Shaping an antibody against an Aeromonas VCBS domain

This site offers an antibody little to grip: a loop of mostly small residues, where the backbone supplies much of the chemistry, beside strands rich in threonine and valine, with scattered charges. It belongs to a VCBS domain-containing protein from Aeromonas.

Target sequence: EAKFVAGAGTPSAGALGSLTITEGGAWTYNVANGDVQYLGKGETKVETFVVKSLDGTEHTVTITITGVNDGAEISGADTGAV

Starting antibody Fv: VH: QVQLVQSGAEVKKPGSSVKVSCKASGYTLTNYAIHWVRQAPGQGLEWIGYIFPLKDNTEYNQKFKDKATITADESTNTAYMELSSLRSEDTAVYYCAREARALEYWGQGTLVTVSS VL: DIQMTQSPSTLSASVGDRVTITCSASSSISLLHWYQQKPGKAPKLLIYTTSNLESGVPARFSGSGSGTEFTLTISSLQPDDFATYYCHQDVNGRTTFGQGTKVEVK

Predicted starting complex, target first:
Amino acid sequence: EAKFVAGAGTPSAGALGSLTITEGGAWTYNVANGDVQYLGKGETKVETFVVKSLDGTEHTVTITITGVNDGAEISGADTGAV
Amino acid sequence: QVQLVQSGAEVKKPGSSVKVSCKASGYTLTNYAIHWVRQAPGQGLEWIGYIFPLKDNTEYNQKFKDKATITADESTNTAYMELSSLRSEDTAVYYCAREARALEYWGQGTLVTVSS
Amino acid sequence: DIQMTQSPSTLSASVGDRVTITCSASSSISLLHWYQQKPGKAPKLLIYTTSNLESGVPARFSGSGSGTEFTLTISSLQPDDFATYYCHQDVNGRTTFGQGTKVEVK
């Protein structure tokens, strides 16, 4: 039984990437490597994405990006499930 | 060092417009959302909207959709907010603020006074 | 839109007191931020994403909460901490501030 409205989550202000979710609640975050290269070492960017279950309940996925010497690192996974 | 420096205070008549600038230094404006927030005398903080130049994205608080216009000039690293059809209720300090994790850097504020 | 209500609106305290400020959301939110503002100055970020201390902010400040209830705590109030505090949420691309809590000398 499908649990989520599949597709793109609604991004926070200034989000560099995008998040998509399947009917089953599996999500994937994508960001162009070039878009995150400007982050200085230790600089933190926080992005949120709101997705909806079929009953209209909202769920938020939080993505944290931290600058490192060779670009940026995402804290936690860049995939997951709600 | 990241800084947001805003244009100076303005005294305006009702019905006129004002354009407030927010010049960024120490980073590239294109890469971050810039928010505008106002504070009427003795009151709390009220969000107006933001611009994110990298994705060409602008959003407004519904209350301000017909009042404020937010733009950016990437060549001068400067964001702007124009307020139209000014009324006495628009008297406030207007701030710009940069978002990466929250609103971590703020401009010094621009007092706009609307009086006859 | 999600409404943010801070309590108390005004708090009288003495140096050394433990101060707790509450921010209540009209519906469940995943995170929020805290700011300090002194008269004539721009707000200053204290806590981002519920519990992360901004660089340069003293360790006596902490944040916690989930769902609809969030708190800012000052473990031992210092003279520099008399100010107004605001909570802030920005999920769904919509930004909402609480009405503020003024912490003043008892």
């Amino acid at each position: 039984e499908a649990k989520f409205v599949a597709g793109a989550g609604t991004p926070s202000a200034g989000a560099l990437g995008s998040l998509t979710i399947t009917e089953g609640g599996a999500w994937t975050y994508n960001v162009a490597n070039g878009d995150v290269q400007y982050l200085g070492k230790g600089e933190t960017k926080v992005e949120t994405f709101v997705v909806k279950s079929l009953d209209g309940t909202e769920h938020t996925v939080t993505i944290t990006i931290t600058g490192v010497n060779d670009g940026a690192e995402i804290s936690g996974a860049d995939t997951g499930a709600v | 060092q990241v800084q947001l420096v805003q244009s100076g205070a303005e005294v305006k008549k009702p019905g006129s417009s004002v354009k407030v600038s927010c010049k960024a230094s120490g980073y590239t404006l294109t890469n971050y959302a810039i928010h505008w927030v106002r504070q009427a005398p003795g009151q709390g903080l009220e969000w107006i909207g933001y611009i994110f130049p990298l994705k060409d994205n602008t959003e407004y608080n519904q209350k301000f959709k017909d009042k404020a216009t937010i733009t950016a000039d990437e060549s001068t690293n400067t964001a702007y907010m124009e307020l139209s059809s000014l009324r006495s209720e628009d008297t406030a300090v207007y701030y710009c603020a940069r978002e990466a994790r929250a609103l971590e850097y703020w401009g010094q504020g621009t007092l706009v006074t609307v009086s006859s | 839109d999600i409404q943010m209500t801070q309590s108390p609106s005004t708090l009288s305290a003495s140096v050394g007191d433990r101060v707790t400020i509450t921010c209540s959301a009209s519906s469940s939110i995943s995170l929020l931020h805290w700011y300090q503002q002194k008269p004539g100055k721009a707000p200053k970020l204290l806590i981002y994403t519920t519990s992360n201390l901004e660089s340069g902010v003293p360790a006596r400040f902490s944040g916690s909460g989930s769902g609809t209830e969030f708190t800012l705590t000052i473990s031992s109030l210092q003279p520099d901490d008399f100010a107004t505090y605001y909570c802030h949420q920005d999920v769904n691309g919509r930004t909402t501030f609480g009405q503020g809590t003024k912490v003043e000398v008892k």

All structures and binding outcomes here are computed, not measured. Numbering is sequential along each chain, and residues not assigned to the heavy or light chain are the target's. Each step mutates the template, the best design so far, which only an improvement replaces.

Step 1 puts tyrosine in place of heavy-chain Lys55, which holds Leu16 and pairs with Asp35, and phenylalanine in place of light-chain Gly93, which grazes Pro11 and Ala13. Versus the template, the variant is predicted to be a far weaker binder. It has no reliable pose, so lost charge pairing and crowding are only guesses.

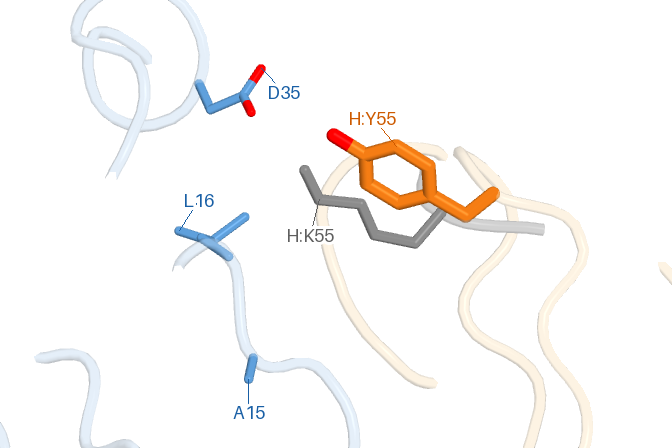
Tyrosine (orange) in place of heavy-chain Lys55 (gray), overlaid on the earlier pose near target Leu16 and Asp35 (blue). Throughout, dashed lines are the polar contacts of just the one model drawn; the text follows the consensus of the predictions, so the two can differ.

Step 2 puts tyrosine in place of both heavy-chain Asn31, which packs against Tyr38 and makes a backbone hydrogen bond to it, and heavy-chain Glu99, which brushes Ala13. The pair is predicted to be detrimental. The Tyr38 packing survives, but the hydrogen bond goes, as does heavy-chain Arg101's contact with Thr44; either loss may matter.

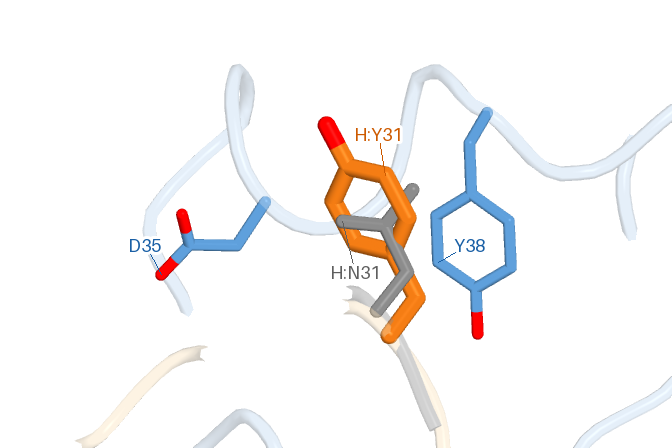
Tyrosine in place of heavy-chain Asn31, near Asp35 and Tyr38.

Step 3 puts alanine in place of light-chain Ser30, against Thr60, and aspartate in place of light-chain Asn92, which touches Val50 and hydrogen-bonds to Glu58. Modelled binding is about the same, so the template stays. New packing against Thr10 may offset the lost Glu58 bond.

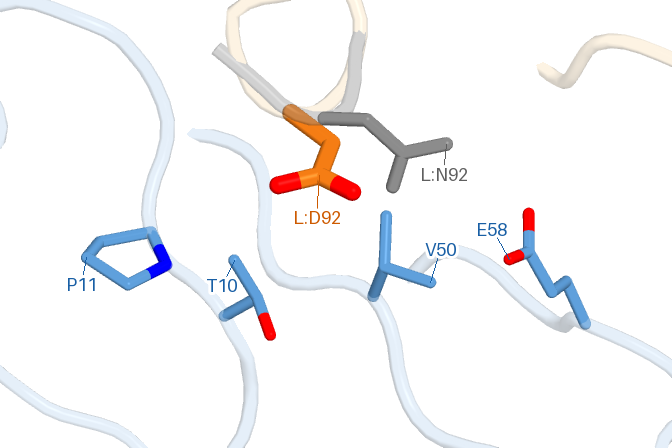
Aspartate in place of light-chain Asn92, near Thr10, Val50 and Glu58.

Step 4 puts tyrosine in place of heavy-chain Phe52, which rests on Gly14, and alanine in place of light-chain Tyr48, a framework residue grazing Thr44. This variant is expected to bind far more weakly than the template. No dependable pose emerges to show why.

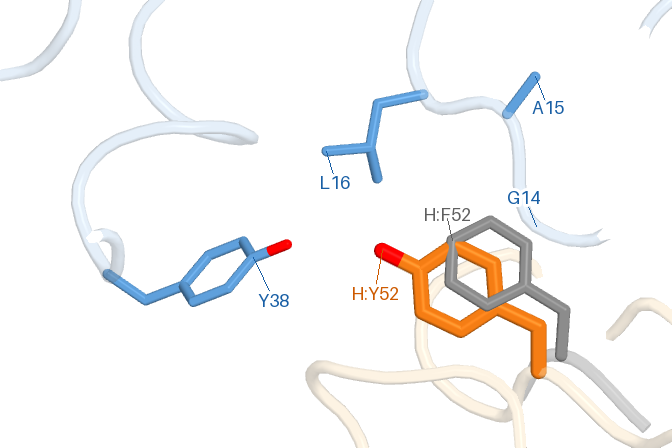
Tyrosine in place of heavy-chain Phe52, near Gly14 and Leu16.

Step 5, in CDR-H2, puts lysine in place of heavy-chain Leu54, which skims Leu16, and arginine in place of heavy-chain Asn57, which has no lasting contact. The mutations are predicted to be beneficial, and both enter the template. The arginine lies against Pro11 and Ala13 and hydrogen-bonds to the backbone of Ser12, Ala13 and Ala15, while the lysine makes only glancing contacts. A long hydrogen-bond donor plausibly suits this loop's exposed carbonyls, though neither mutation is tested alone.

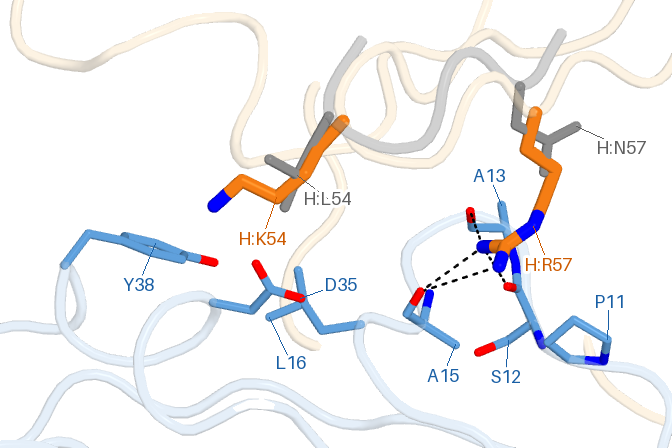
Arginine and lysine in place of heavy-chain Asn57 and Leu54, with Ser12, Ala13, Ala15 and Asp35.

Step 6 puts phenylalanine in place of heavy-chain Tyr32, against Tyr38; lysine in place of loop-binding heavy-chain Arg57; glycine in place of lightly engaged heavy-chain Glu99; and lysine in place of light-chain Asn52, clear of the target. Computed binding is far weaker. The phenylalanine shifts to Leu39 and Lys45, and heavy-chain Lys57 merely brushes Pro11, suggesting that charge alone does not secure the loop.

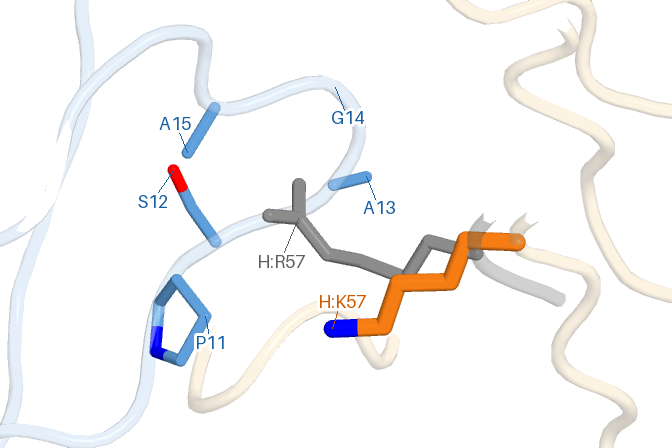
Lysine in place of heavy-chain Arg57, beside Pro11 through Ala15.

Step 7 puts proline in place of the same loop-binding heavy-chain Arg57 and tryptophan in place of light-chain Gly93, now out of contact. Versus the template, this is a far weaker predicted binder. The tryptophan covers Thr10 through Ala13, but apparently cannot make up for hydrogen bonds that proline is unable to donate.

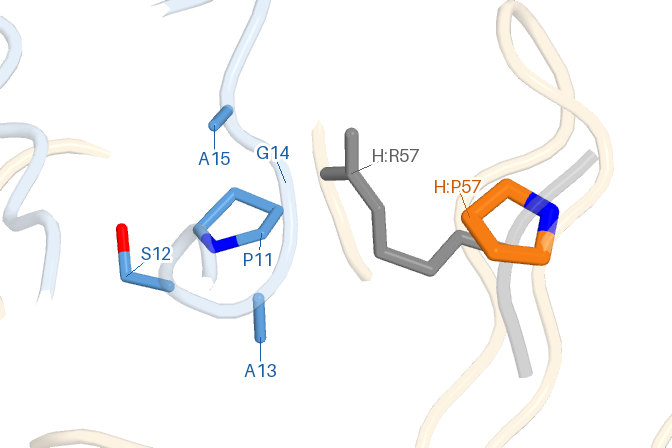
Proline in place of heavy-chain Arg57, beside Pro11 through Ala15.

Step 8, in CDR-L3, puts leucine in place of light-chain Val91, which just reaches Thr48 and Thr60, and methionine in place of light-chain Asn92, now only grazing Val50 and Glu58. The pair is predicted to help binding and is kept. Leucine settles against Thr48 and methionine against Thr10 and Val50, so longer nonpolar side chains probably fill slack here. Heavy-chain Glu99 also gains a hydrogen bond to the Gly14 backbone.

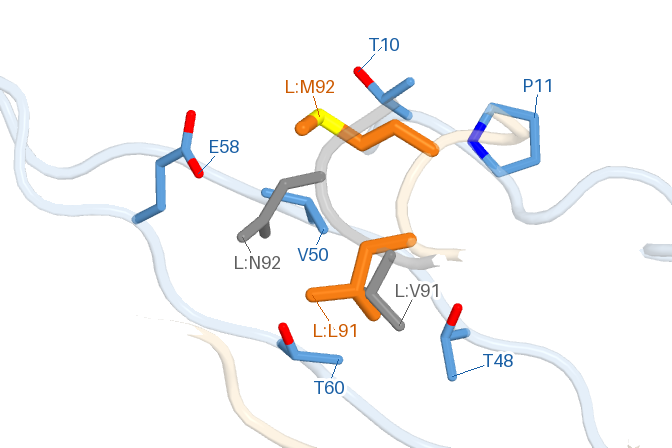
Leucine and methionine in place of light-chain Val91 and Asn92, near Thr10, Thr48 and Val50, with the old binder overlaid on the new pose.

Step 9 puts histidine in place of heavy-chain Asn31, on Tyr38; arginine in place of heavy-chain Lys55, on Leu16 and Asp35; aspartate in place of heavy-chain Glu99, bonded to Gly14; and serine in place of light-chain Thr95, clear of the target. Modelled binding is stronger, and all four carry forward. Histidine and arginine preserve their predecessors' contacts, the Gly14 bond goes, and heavy-chain Lys54 trades a hydrogen bond to the Asp35 backbone for packing against Leu16. These shifts do not readily explain the gain.

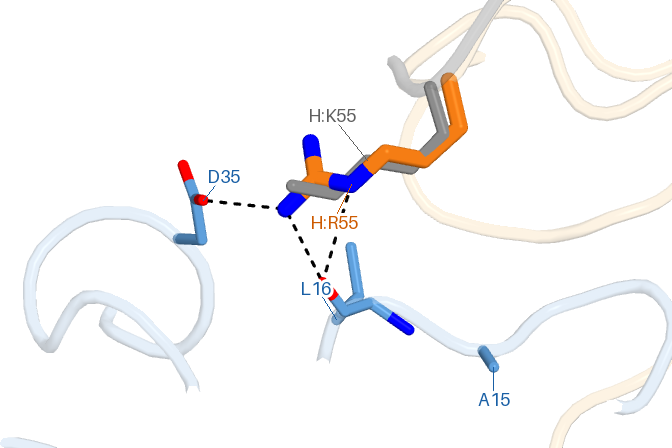
Arginine in place of heavy-chain Lys55, near Leu16 and Asp35.

Step 10 puts aspartate in place of heavy-chain Tyr50, on Ala13; tyrosine in place of heavy-chain Phe52, on Gly14 and Leu16; leucine in place of heavy-chain Ala100, backbone-bonded to Val46; and methionine in place of light-chain Leu91, on Thr48. The variant is expected to be far weaker than the template. It finds no convincing pose, perhaps partly because burying a carboxylate against Ala13 is costly.

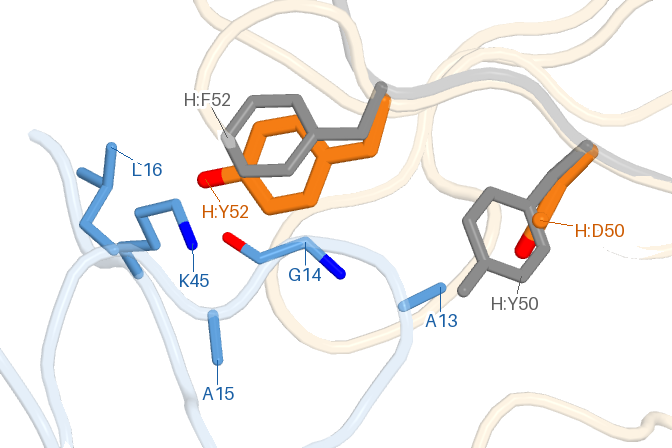
Aspartate and tyrosine in place of heavy-chain Tyr50 and Phe52, overlaid on the earlier pose near Ala13 and Gly14.

Step 11 puts leucine in place of heavy-chain Tyr32, on Tyr38; tyrosine in place of heavy-chain Phe52, on Gly14 and Leu16; isoleucine in place of light-chain Tyr48, now on Val46; and phenylalanine in place of light-chain Gly93, skimming the loop. The set is predicted to be highly detrimental. The pose is uncertain, and blame cannot be apportioned.

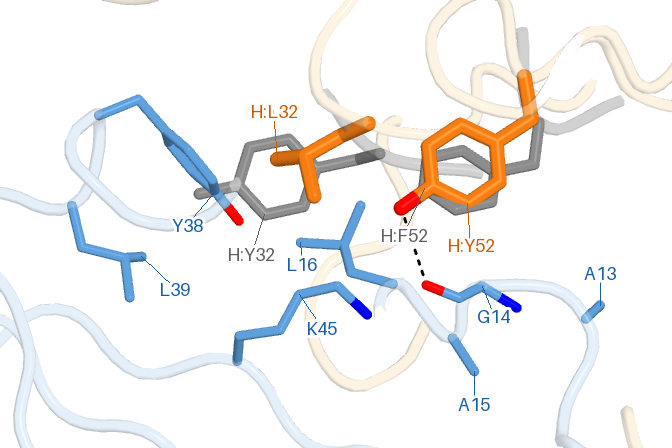
Leucine and tyrosine in place of heavy-chain Tyr32 and Phe52, with Gly14, Leu16 and Tyr38.

Step 12 puts aspartate in place of heavy-chain Ala33, on Ala13, and lysine in place of heavy-chain Phe52, on Gly14 and Leu16. Computed binding is far weaker, with no trustworthy pose. Both mutations bring charge to nonpolar contacts, a likely penalty.

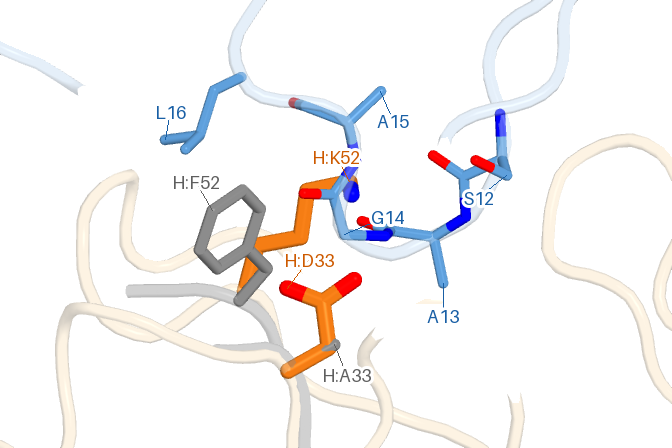
Aspartate and lysine in place of heavy-chain Ala33 and Phe52, overlaid on the earlier pose near Ala13, Gly14 and Leu16.

Step 13 puts phenylalanine in place of heavy-chain Tyr50, on Ala13, and leucine in place of heavy-chain Lys54, which now touches Leu16 and pairs with Asp35. The variant is predicted to roughly match the template, which stays. The ring still meets Ala13 and leucine touches Asp35, so the hydroxyl and this salt bridge both look dispensable.

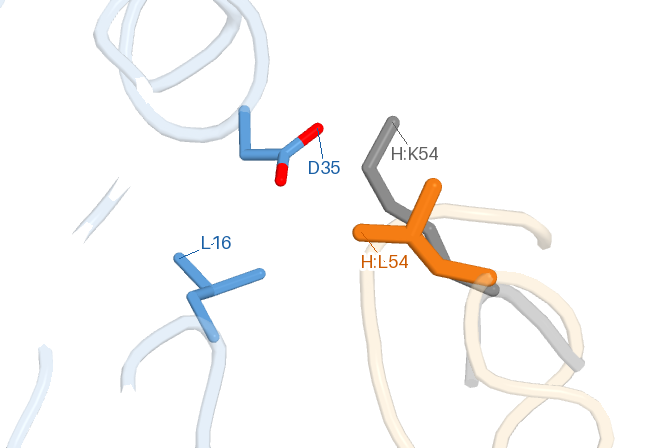
Leucine in place of heavy-chain Lys54, near Leu16 and Asp35.

Step 14 puts phenylalanine in place of heavy-chain Tyr32, on Tyr38; serine in place of heavy-chain Lys54, on Leu16 and Asp35; isoleucine in place of light-chain Leu91, on Thr48; and asparagine in place of light-chain Met92, on Thr10 and Val50. Together they are predicted to harm binding greatly. Phenylalanine moves to Leu39 and Lys45, serine disengages, isoleucine shifts to Val50 and Thr60, and asparagine loses Thr10. The packing losses probably add up.

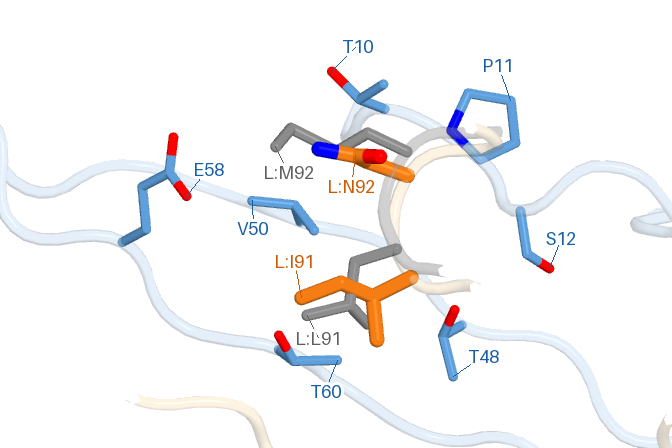
Isoleucine and asparagine in place of light-chain Leu91 and Met92, near Thr10, Thr48, Val50 and Thr60.

Step 15 puts aspartate in place of heavy-chain His31, on Tyr38, and tyrosine in place of heavy-chain Phe52, on Gly14 and Leu16. Modelled binding is weaker. Both positions keep their contacts and tyrosine adds Ala15, but heavy-chain Ala33 leaves Ala13 and heavy-chain Lys54 loses its salt bridge. The loop may sit less snugly.

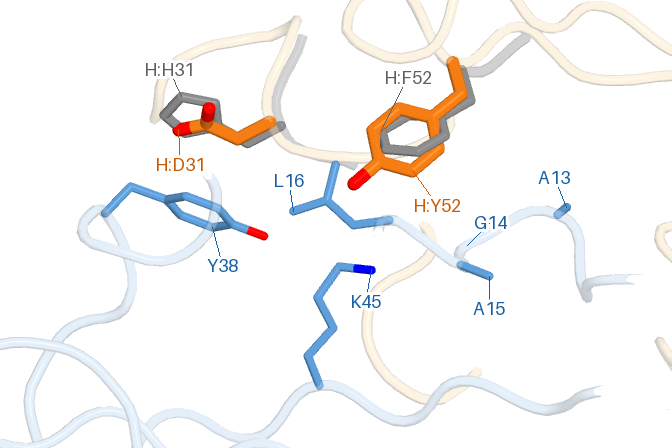
Aspartate and tyrosine in place of heavy-chain His31 and Phe52, with Gly14, Ala15, Leu16 and Tyr38.

Step 16 puts phenylalanine in place of heavy-chain Tyr32, on Tyr38, and tyrosine in place of light-chain Leu31, which brushes Thr48 and Thr62. The variant is expected to bind about as well as the template and is not kept. Phenylalanine retains Tyr38 and adds Leu39 and Lys45. The new tyrosine packs and hydrogen-bonds at Thr48 while light-chain Leu91 loses that contact, possibly an even trade.

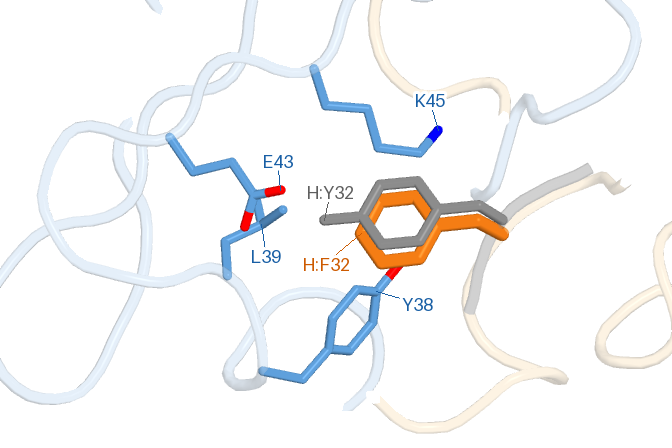
Phenylalanine in place of heavy-chain Tyr32, near Tyr38, Leu39 and Lys45.

Step 17 puts aspartate in place of heavy-chain Tyr50, on Ala13; tryptophan in place of heavy-chain Phe52, on Gly14 and Leu16; arginine in place of light-chain Leu31, grazing Thr48 and Thr62; and lysine in place of light-chain Thr49, grazing Val46. The combination is predicted to be severely detrimental. Without a credible pose, the cause remains open.

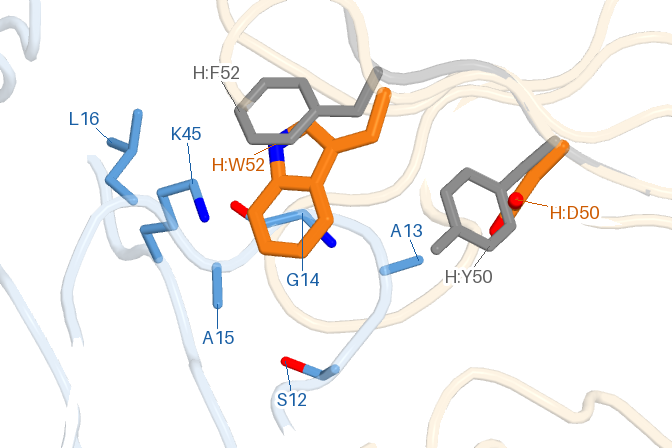
Aspartate and tryptophan in place of heavy-chain Tyr50 and Phe52, overlaid on the earlier pose near Ala13, Gly14 and Leu16.

The best design is the step 9 template, which combines the mutations of steps 5, 8 and 9. Its interface is modelled with confidence, and it is predicted to bind far better than the starting antibody.

Final sequence: VH: QVQLVQSGAEVKKPGSSVKVSCKASGYTLTHYAIHWVRQAPGQGLEWIGYIFPKRDRTEYNQKFKDKATITADESTNTAYMELSSLRSEDTAVYYCARDARALEYWGQGTLVTVSS VL: DIQMTQSPSTLSASVGDRVTITCSASSSISLLHWYQQKPGKAPKLLIYTTSNLESGVPARFSGSGSGTEFTLTISSLQPDDFATYYCHQDLMGRSTFGQGTKVEVK

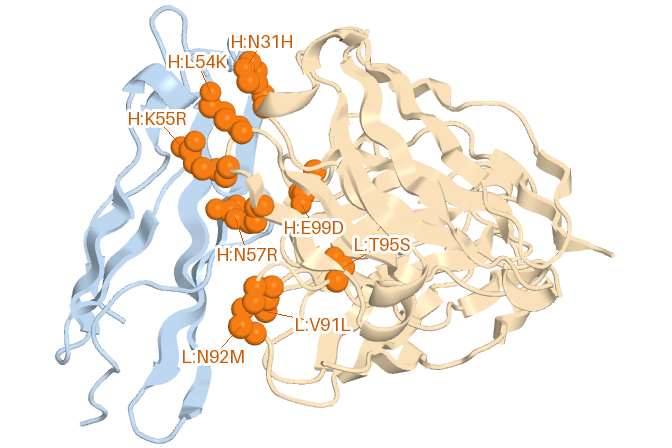
The final complex, with the target pale blue, the antibody pale orange and side chains that differ from the start as orange spheres.

The predictions favor a close hold on the target's small-residue loop: heavy-chain Arg57 donating hydrogen bonds to its backbone, a small heavy-chain Ala33 and an aromatic ring at heavy-chain position 50 against Ala13, and heavy-chain Phe52 over Gly14 and Leu16. Around these, they favor a basic side chain at heavy-chain position 55 for Asp35, heavy-chain His31 and an aromatic neighbor against Tyr38, heavy-chain Ala100 pairing backbones with Val46, and nonpolar light-chain Leu91 and Met92 reaching Thr48, Thr10 and Val50.

They disfavor acids facing Ala13, bulky rings in place of light-chain Gly93, and every tested replacement of heavy-chain Phe52 or Arg57. Those mutations always come with others, so each warning is an inference from a recurring pattern.